User: The target is a YhcH/YjgK/YiaL family protein from Trichococcus: MIYDYVKNLDVYAALLPRLANYKNFLADSKELAVGRYELPDGDFVLIQEGTTKPVSEGKFEAHEKFLDLQVVVAGQEQIKWQNVALLSETAAYDPATDKVNFSGEGDVLSITEGMFYIMFPQDGHMACVHLDAPSPYRKLVIKIKL

The starting design is a 70-residue minibinder: NDSNLTPEELAKKLQAEIERRGGYNPIQALVELQLIADEYKREGRDFTVDELFAEYDRRRAAAKRARRAQ

Backbone model:
């Protein structure tokens, strides 16, 4: 799992070369309408807005076809993370949604405006949650095809 | 008339045309052209790829003028 500020995105480009293609897009994408947009090479981006939910209502998920690059462009969220090897599968992988679900315990991280995180297939996560109070957010979810 | 293409077919055609024309940011243009196509679909308006580019070019020029006026 990677968790950093967008200004540091280039640090990870040797590991994930397609990040270099997305850094300028992320800087200029603030006015896009909520929706799904196709990207080159089978990637796509989701533009999302919402309000966080209590962490107790979240479920761990992971993905197999796509790697998540998630960027908070306004507001904030918290996420809960754990390596899937330390979680228990509760729902089998669904290829239609690219999701497998888990139960268990993990660590909470705060994602504020201008931050990103990257979730690999081994990264079990709950997104858009909170420990204390609901928070509005706007985020980009770039799905990078594996 | 390109209004009947699936989202995936339209995106493929837009990407090829972005590359052929040159002078565009390949990701930003692809996303913005899809945004314009979605707006036209909601308005019940048919379109071609050439019309999408014409509108995108108009928006880029207008944004540059607005930025210089500040």
């Amino acid at each position: 799992m990677i968790y950093d500020y967008v200004k540091n995105l280039d640090v990870y480009a040797a590991l994930l070369p397609r990040l270099a293609n997305y850094k300028n897009f992320l800087a200029d994408s603030k006015e896009l309408a909520v929706g799904r947009y196709e990207l080159p090479d089978g990637d796509f981006v989701l533009i999302q807005e919402g309000t966080t939910k209590p962490v107790s209502e979240g479920k761990f998920e992971a993905h197999e076809k796509f790697l998540d690059l998630q960027v908070v462009v306004a507001g904030q969220e918290q996420i809960k993370w754990q390596n899937v090897a330390l979680l228990s599968e509760t729902a089998a992988y669904d290829p239609a949604t690219d999701k497998v679900n888990f139960s268990g315990e993990g660590d909470v991280l705060s994602i504020t405006e201008g931050m990103f995180y990257i979730m690999f297939p081994q990264d079990g996560h709950m997104a858009c949650v909170h420990l204390d109070a609901p928070s509005p957010y706007r985020k980009l979810v770039i799905k990078i095809k594996l | 008339n390109d209004s009947n293409l699936t989202p995936e077919e339209l995106a493929k055609k837009l990407q090829a045309e972005i590359e052929r024309r040159g002078g565009y940011n390949p990701i930003q243009a692809l996303v913005e052209l899809q945004l314009i196509a979605d707006e036209y679909k909601r308005e019940g308006r048919d379109f071609t790829v050439d019309e999408l580019f014409a509108e995108y070019d108009r928006r880029r020029a207008a944004a540059k003028r607005a930025r210089r006026a500040q």

Where do they meet?

Expert: The binder's second helix lies across a largely hydrophobic patch that includes target Y22 and F25 in a helical region, L32 and A33 in a loop, and the strand from Y37 to P40. Its first helix adds contacts with target E38 and P40. All structures and binding effects described here are computed, not measured.

User: What do the binder mutations I27T and V31I do?

Expert: Both are in helix 2. I27 touches target N21, Y22, F25 and P40, while V31 touches target F25, L32 and Y37. The calculation disfavors this mutant. T27 keeps only Y22 and F25, and I31 adds target L39. A smaller, more polar residue at 27 may cover the patch less well.

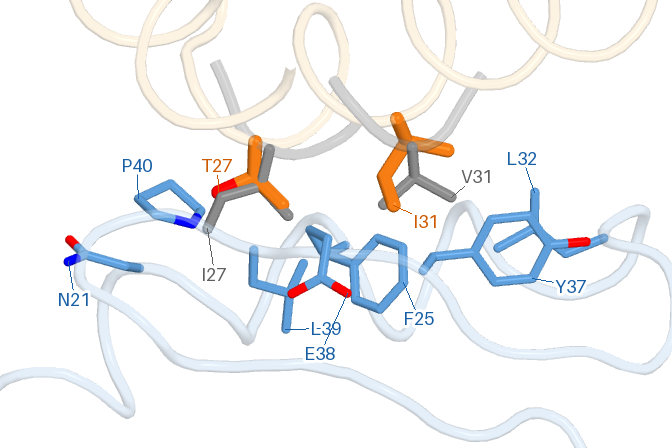
V31I and I27T, with old side chains in gray, new ones in orange and target residues, including F25, Y37 and P40, in blue. Throughout, dashed lines are the polar contacts of just the one model drawn; the discussion ignores those that don't recur across predictions.

User: What about L30R with V31I?

Expert: L30, also in helix 2, rests on target L39 and P40, next to V31's contacts. Predicted affinity falls sharply from the starting design. No reliable bound arrangement emerges, so it is only an inference that arginine's charge suits this nonpolar spot poorly.

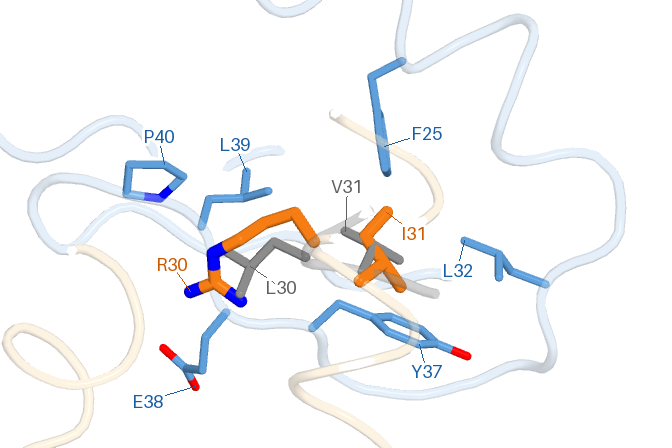
V31I and L30R beside target F25, Y37, L39 and P40.

User: And E8R with V31I?

Expert: E8 in helix 1 has no steady target contact, whereas V31 sits amid the patch. The predicted effect is strongly negative, and the binder cannot be placed with confidence. V31I recurs in each mutant so far, suggesting limited room at 31, though it never appears alone.

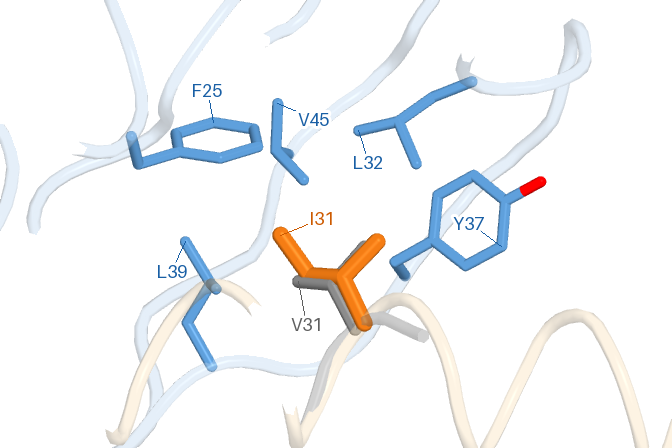
V31I among target F25, L32, Y37, L39 and V45.

User: How do I27V and L30A fare?

Expert: I27 reaches the target's Y22 and F25 rings, and L30 covers target L39 and P40. Shortening both is predicted to be harmful. V27 trades target P40 for L39, while A30 only grazes target E38 and L39. Hydrophobic side chains probably need enough bulk to fill this space.

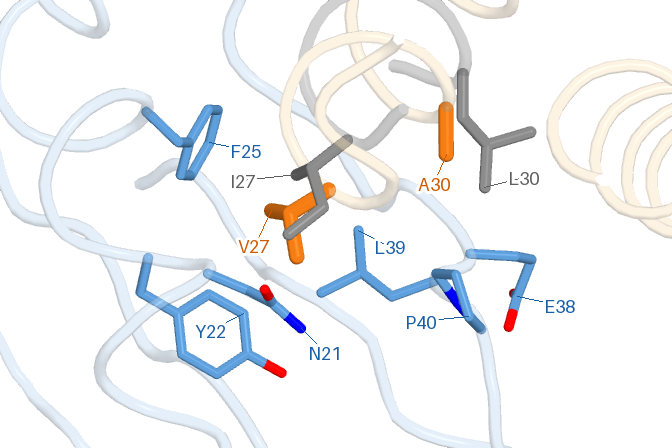
I27V and L30A with target Y22, F25, L39 and P40.

User: What about I27N and L30W at the same positions?

Expert: The original isoleucine and leucine both meet target P40. Their replacement is strongly disfavored by the calculation, and no dependable complex results. Asparagine may be too polar for the patch, tryptophan too large, or both.

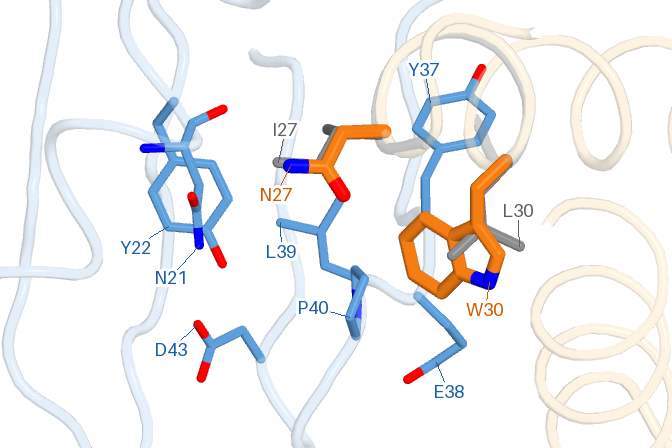
I27N and L30W laid onto the earlier design's pose, near target Y22, Y37, L39 and P40.

User: What happens with P7D and Q15Y?

Expert: In helix 1, P7 brushes target E38 and Q15 lies against target P40. Predicted affinity rises, and this mutant replaces the starting design as the running best. D7 still only brushes E38, and Y15 stays on P40. Elsewhere, binder E32 gains target L32 and binder I27 loses target N21. Aromatic rings often stack well on proline, a plausible reason, although the two mutations are not separated.

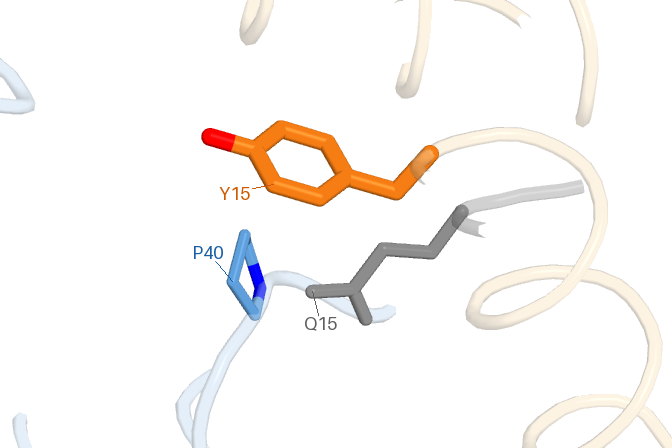
Q15Y beside target P40.

User: What do N25I and I27P do?

Expert: N25, in the loop before helix 2, lightly touches target N24 and F25. I27 now contacts target Y22, F25 and P40. The pair is predicted to be very harmful, leaving no trustworthy pose. Proline may distort the start of the helix, and it lacks isoleucine's reach.

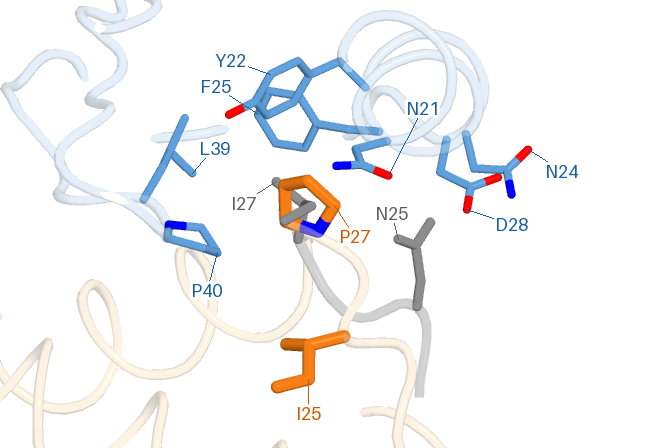
I27P and N25I near target Y22, N24, F25 and P40.

User: And Q28L with D38Q?

Expert: Both are in helix 2, where Q28 skims target F25, D28, S29 and L32, and D38 skims target Y37. The calculation favors the pair, so both join the running best. L28 settles against target F25 and D28, and Q38 hydrogen-bonds to the backbone of target R36. Leucine's nonpolar surface, glutamine's longer reach and donor group, or both could account for the gain.

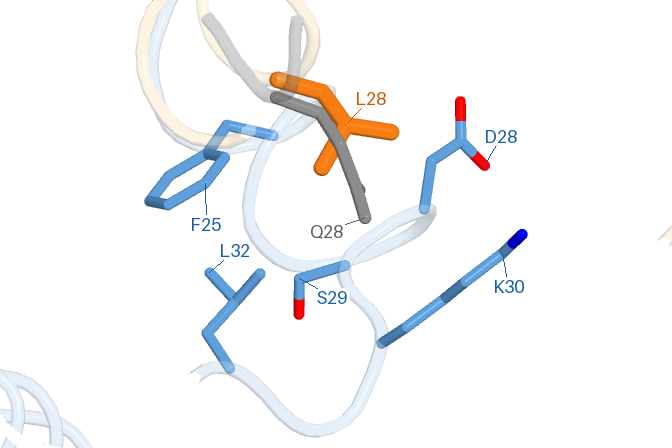
Q28L with target F25, D28, S29 and L32.

User: How about I27G and L35I?

Expert: I27 rests on target Y22, F25 and P40, while L35, farther along helix 2, now rests on target Y37. Predicted affinity falls steeply. G27 scarcely reaches F25, and binder Q38 loses its hydrogen bond, although I35 adds target L32 and A33. Glycine is the likelier cause, since it removes a hydrophobic side chain and tends to loosen helices.

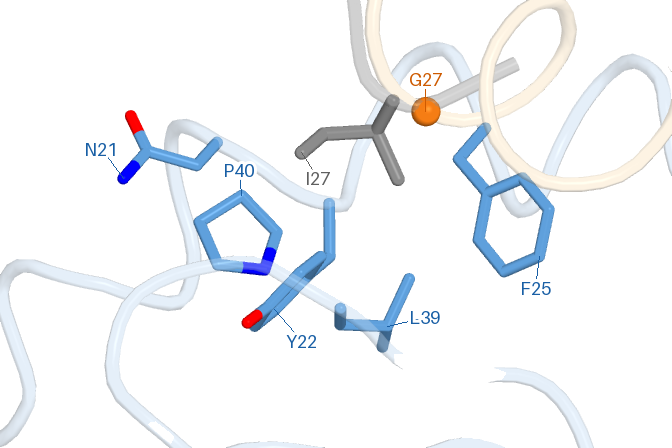
I27G beside target Y22, F25, L39 and P40.

User: What about L35I with A63R?

Expert: L35 contacts target Y37, and A63 in helix 3 has no lasting target contact. The predicted effect is positive, making this the running best. I35 spans target L32, A33 and Y37, while binder V31 loses target L32 and R63 stays clear of the interface. Isoleucine's branching may fit the target loop better, though the pair does not isolate it.

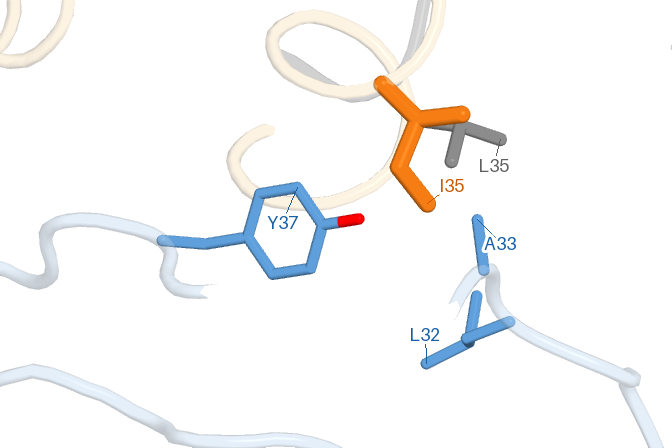
L35I with target L32, A33 and Y37.

User: What happens with A11D and E32Q?

Expert: A11 in helix 1 lies against target E38, and E32 in helix 2 against target L32. This mutant is heavily disfavored by the calculation, with no convincing placement on the target. Aspartate at 11 would put a negative charge beside E38, so repulsion is plausible, but E32Q may contribute.

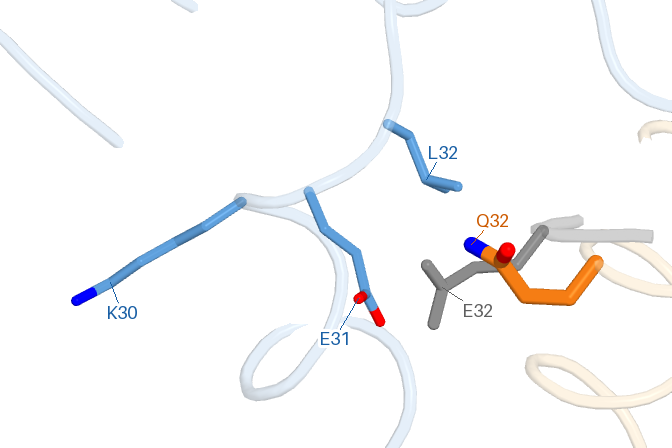
E32Q near target K30, E31 and L32.

User: And N25E with Q38E?

Expert: N25 grazes target N24, F25 and D28. Q38 bonds to the target's R36 backbone and touches its Y37. Predicted affinity is about unchanged, so the running best stands. Binder E25 rests against target N24, while binder E38 has no steady contact, as expected when glutamate cannot donate that hydrogen bond. Either the bond matters little or the changes offset each other.

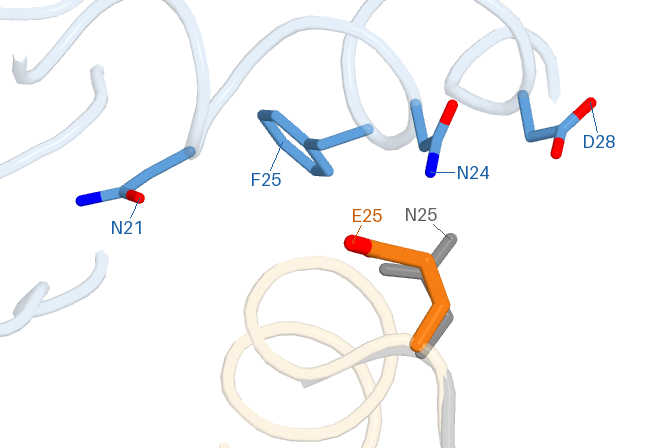
N25E beside target N21, N24, F25 and D28.

User: What do R63K and R67Y do?

Expert: Neither of these helix 3 arginines holds a contact with the target. The mutations are predicted to be harmless but bring no clear gain, and are not kept. K63 and Y67 also stay off the interface, which probably explains the indifference.

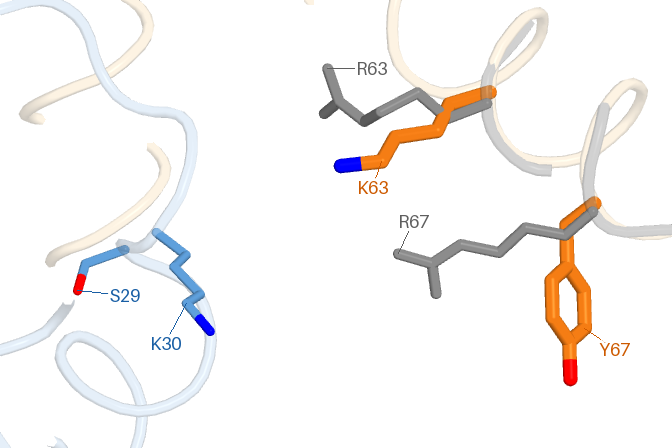
R63K and R67Y with target S29 and K30.

User: How do Y15V and N25L fare?

Expert: Y15 lies on target P40, and N25 brushes target N24, F25 and D28. The predicted effect is large and negative. Neither V15 nor L25 keeps a steady target contact. Valine is probably too short to reach P40, which both glutamine and tyrosine do, though the loop mutation may share the blame.

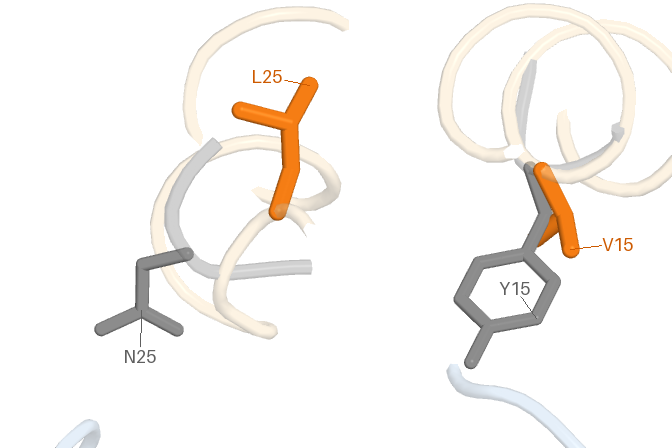
N25L and Y15V, with the old binder laid onto the new pose and no target residue close enough to be drawn.

User: What about R63A and R65A?

Expert: Both arginines are in helix 3, without stable target contacts. The predicted effect is roughly neutral, and the running best stays. The alanines make no steady contacts either, though binder N25 gains a hydrogen bond to the backbone of target N24. That 63 can return to alanine suggests L35I supplies the gain seen with A63R.

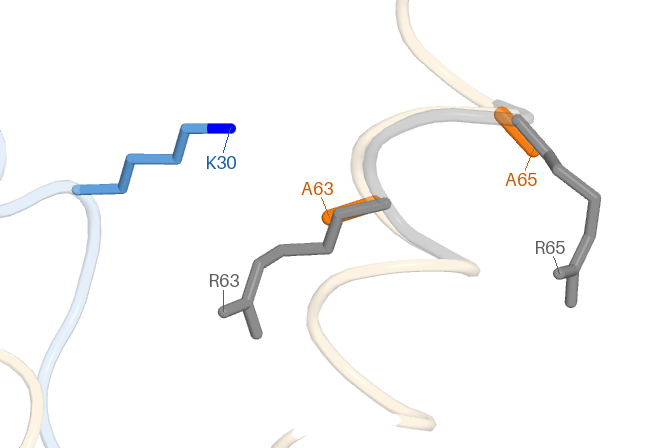
R63A and R65A with target K30.

User: And D7R with N25Q?

Expert: D7 only just reaches target E38, and N25 touches target N24, F25 and D28 as lightly. Predicted affinity hardly moves, and neither mutation is carried forward. R7 forms a salt bridge with E38 but also approaches the positive target R36, so attraction and repulsion may cancel. Q25 merely skims N24 and F25.

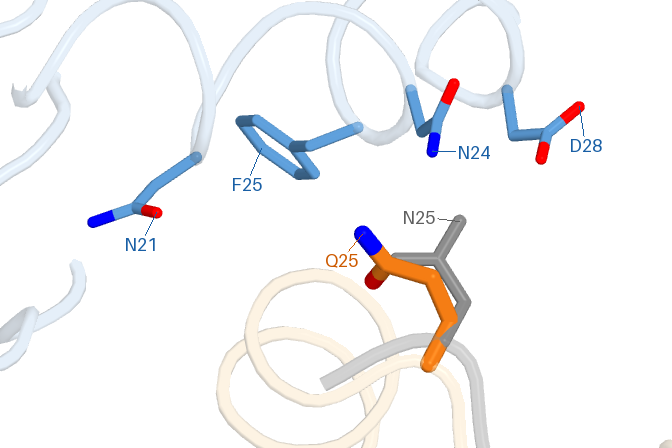
N25Q near target N21, N24, F25 and D28.

User: What happens with V31F and E32D?

Expert: V31 sits against target F25 and Y37, and E32 against target L32. These mutations are predicted to be very harmful, and the bound position becomes uncertain. Phenylalanine may crowd the two target rings, consistent with the mutants carrying V31I. The shorter aspartate might also lose L32.

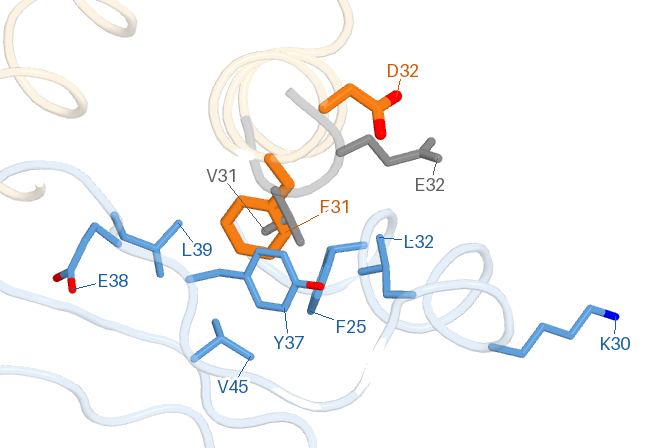
V31F and E32D among target F25, L32, Y37 and L39.

User: Which design is best overall?

Expert: The one carrying P7D, Q15Y, Q28L, L35I, D38Q and A63R. The calculation favors it strongly over the start and models its interface with confidence.

Its sequence is: NDSNLTDEELAKKLYAEIERRGGYNPILALVELQIIAQEYKREGRDFTVDELFAEYDRRRAARKRARRAQ

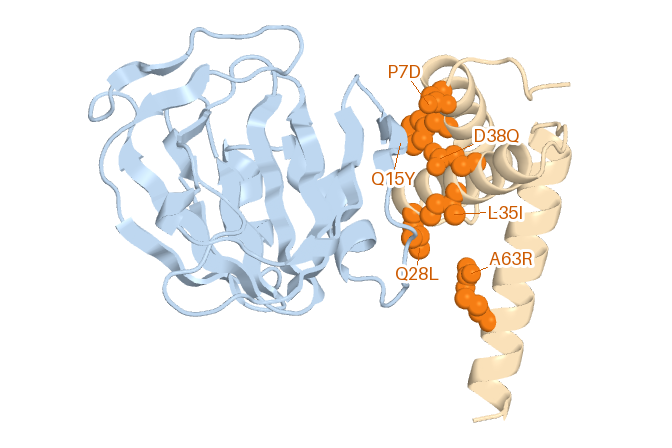
The whole final complex, with the target in pale blue, the binder in pale orange and side chains that differ from the start as orange spheres.

User: What does this target want from a binder?

Expert: The predictions favor a helix with a closely fitted aliphatic face. Binder I27 and L28 cover target F25, L30 meets target L39 and P40, V31 fits against target F25 and Y37, and I35 spans target L32, A33 and Y37. Binder Q34 and Q38 hydrogen-bond to the target strand's backbone, though Q34 is never varied and Q38 appears replaceable. On helix 1, the favored design has a small A11 against target E38 and an aromatic Y15 on target P40. Binder position 7 and the tested helix 3 sites look tolerant.

The predictions disfavor mutants with smaller or polar residues or proline at 27, alanine, arginine or tryptophan at 30, residues larger than valine at 31, aspartate at 11 or valine at 15. Both mutants that replace binder E32 also fare poorly. Since all the mutations come in pairs, each preference at a single position remains an inference.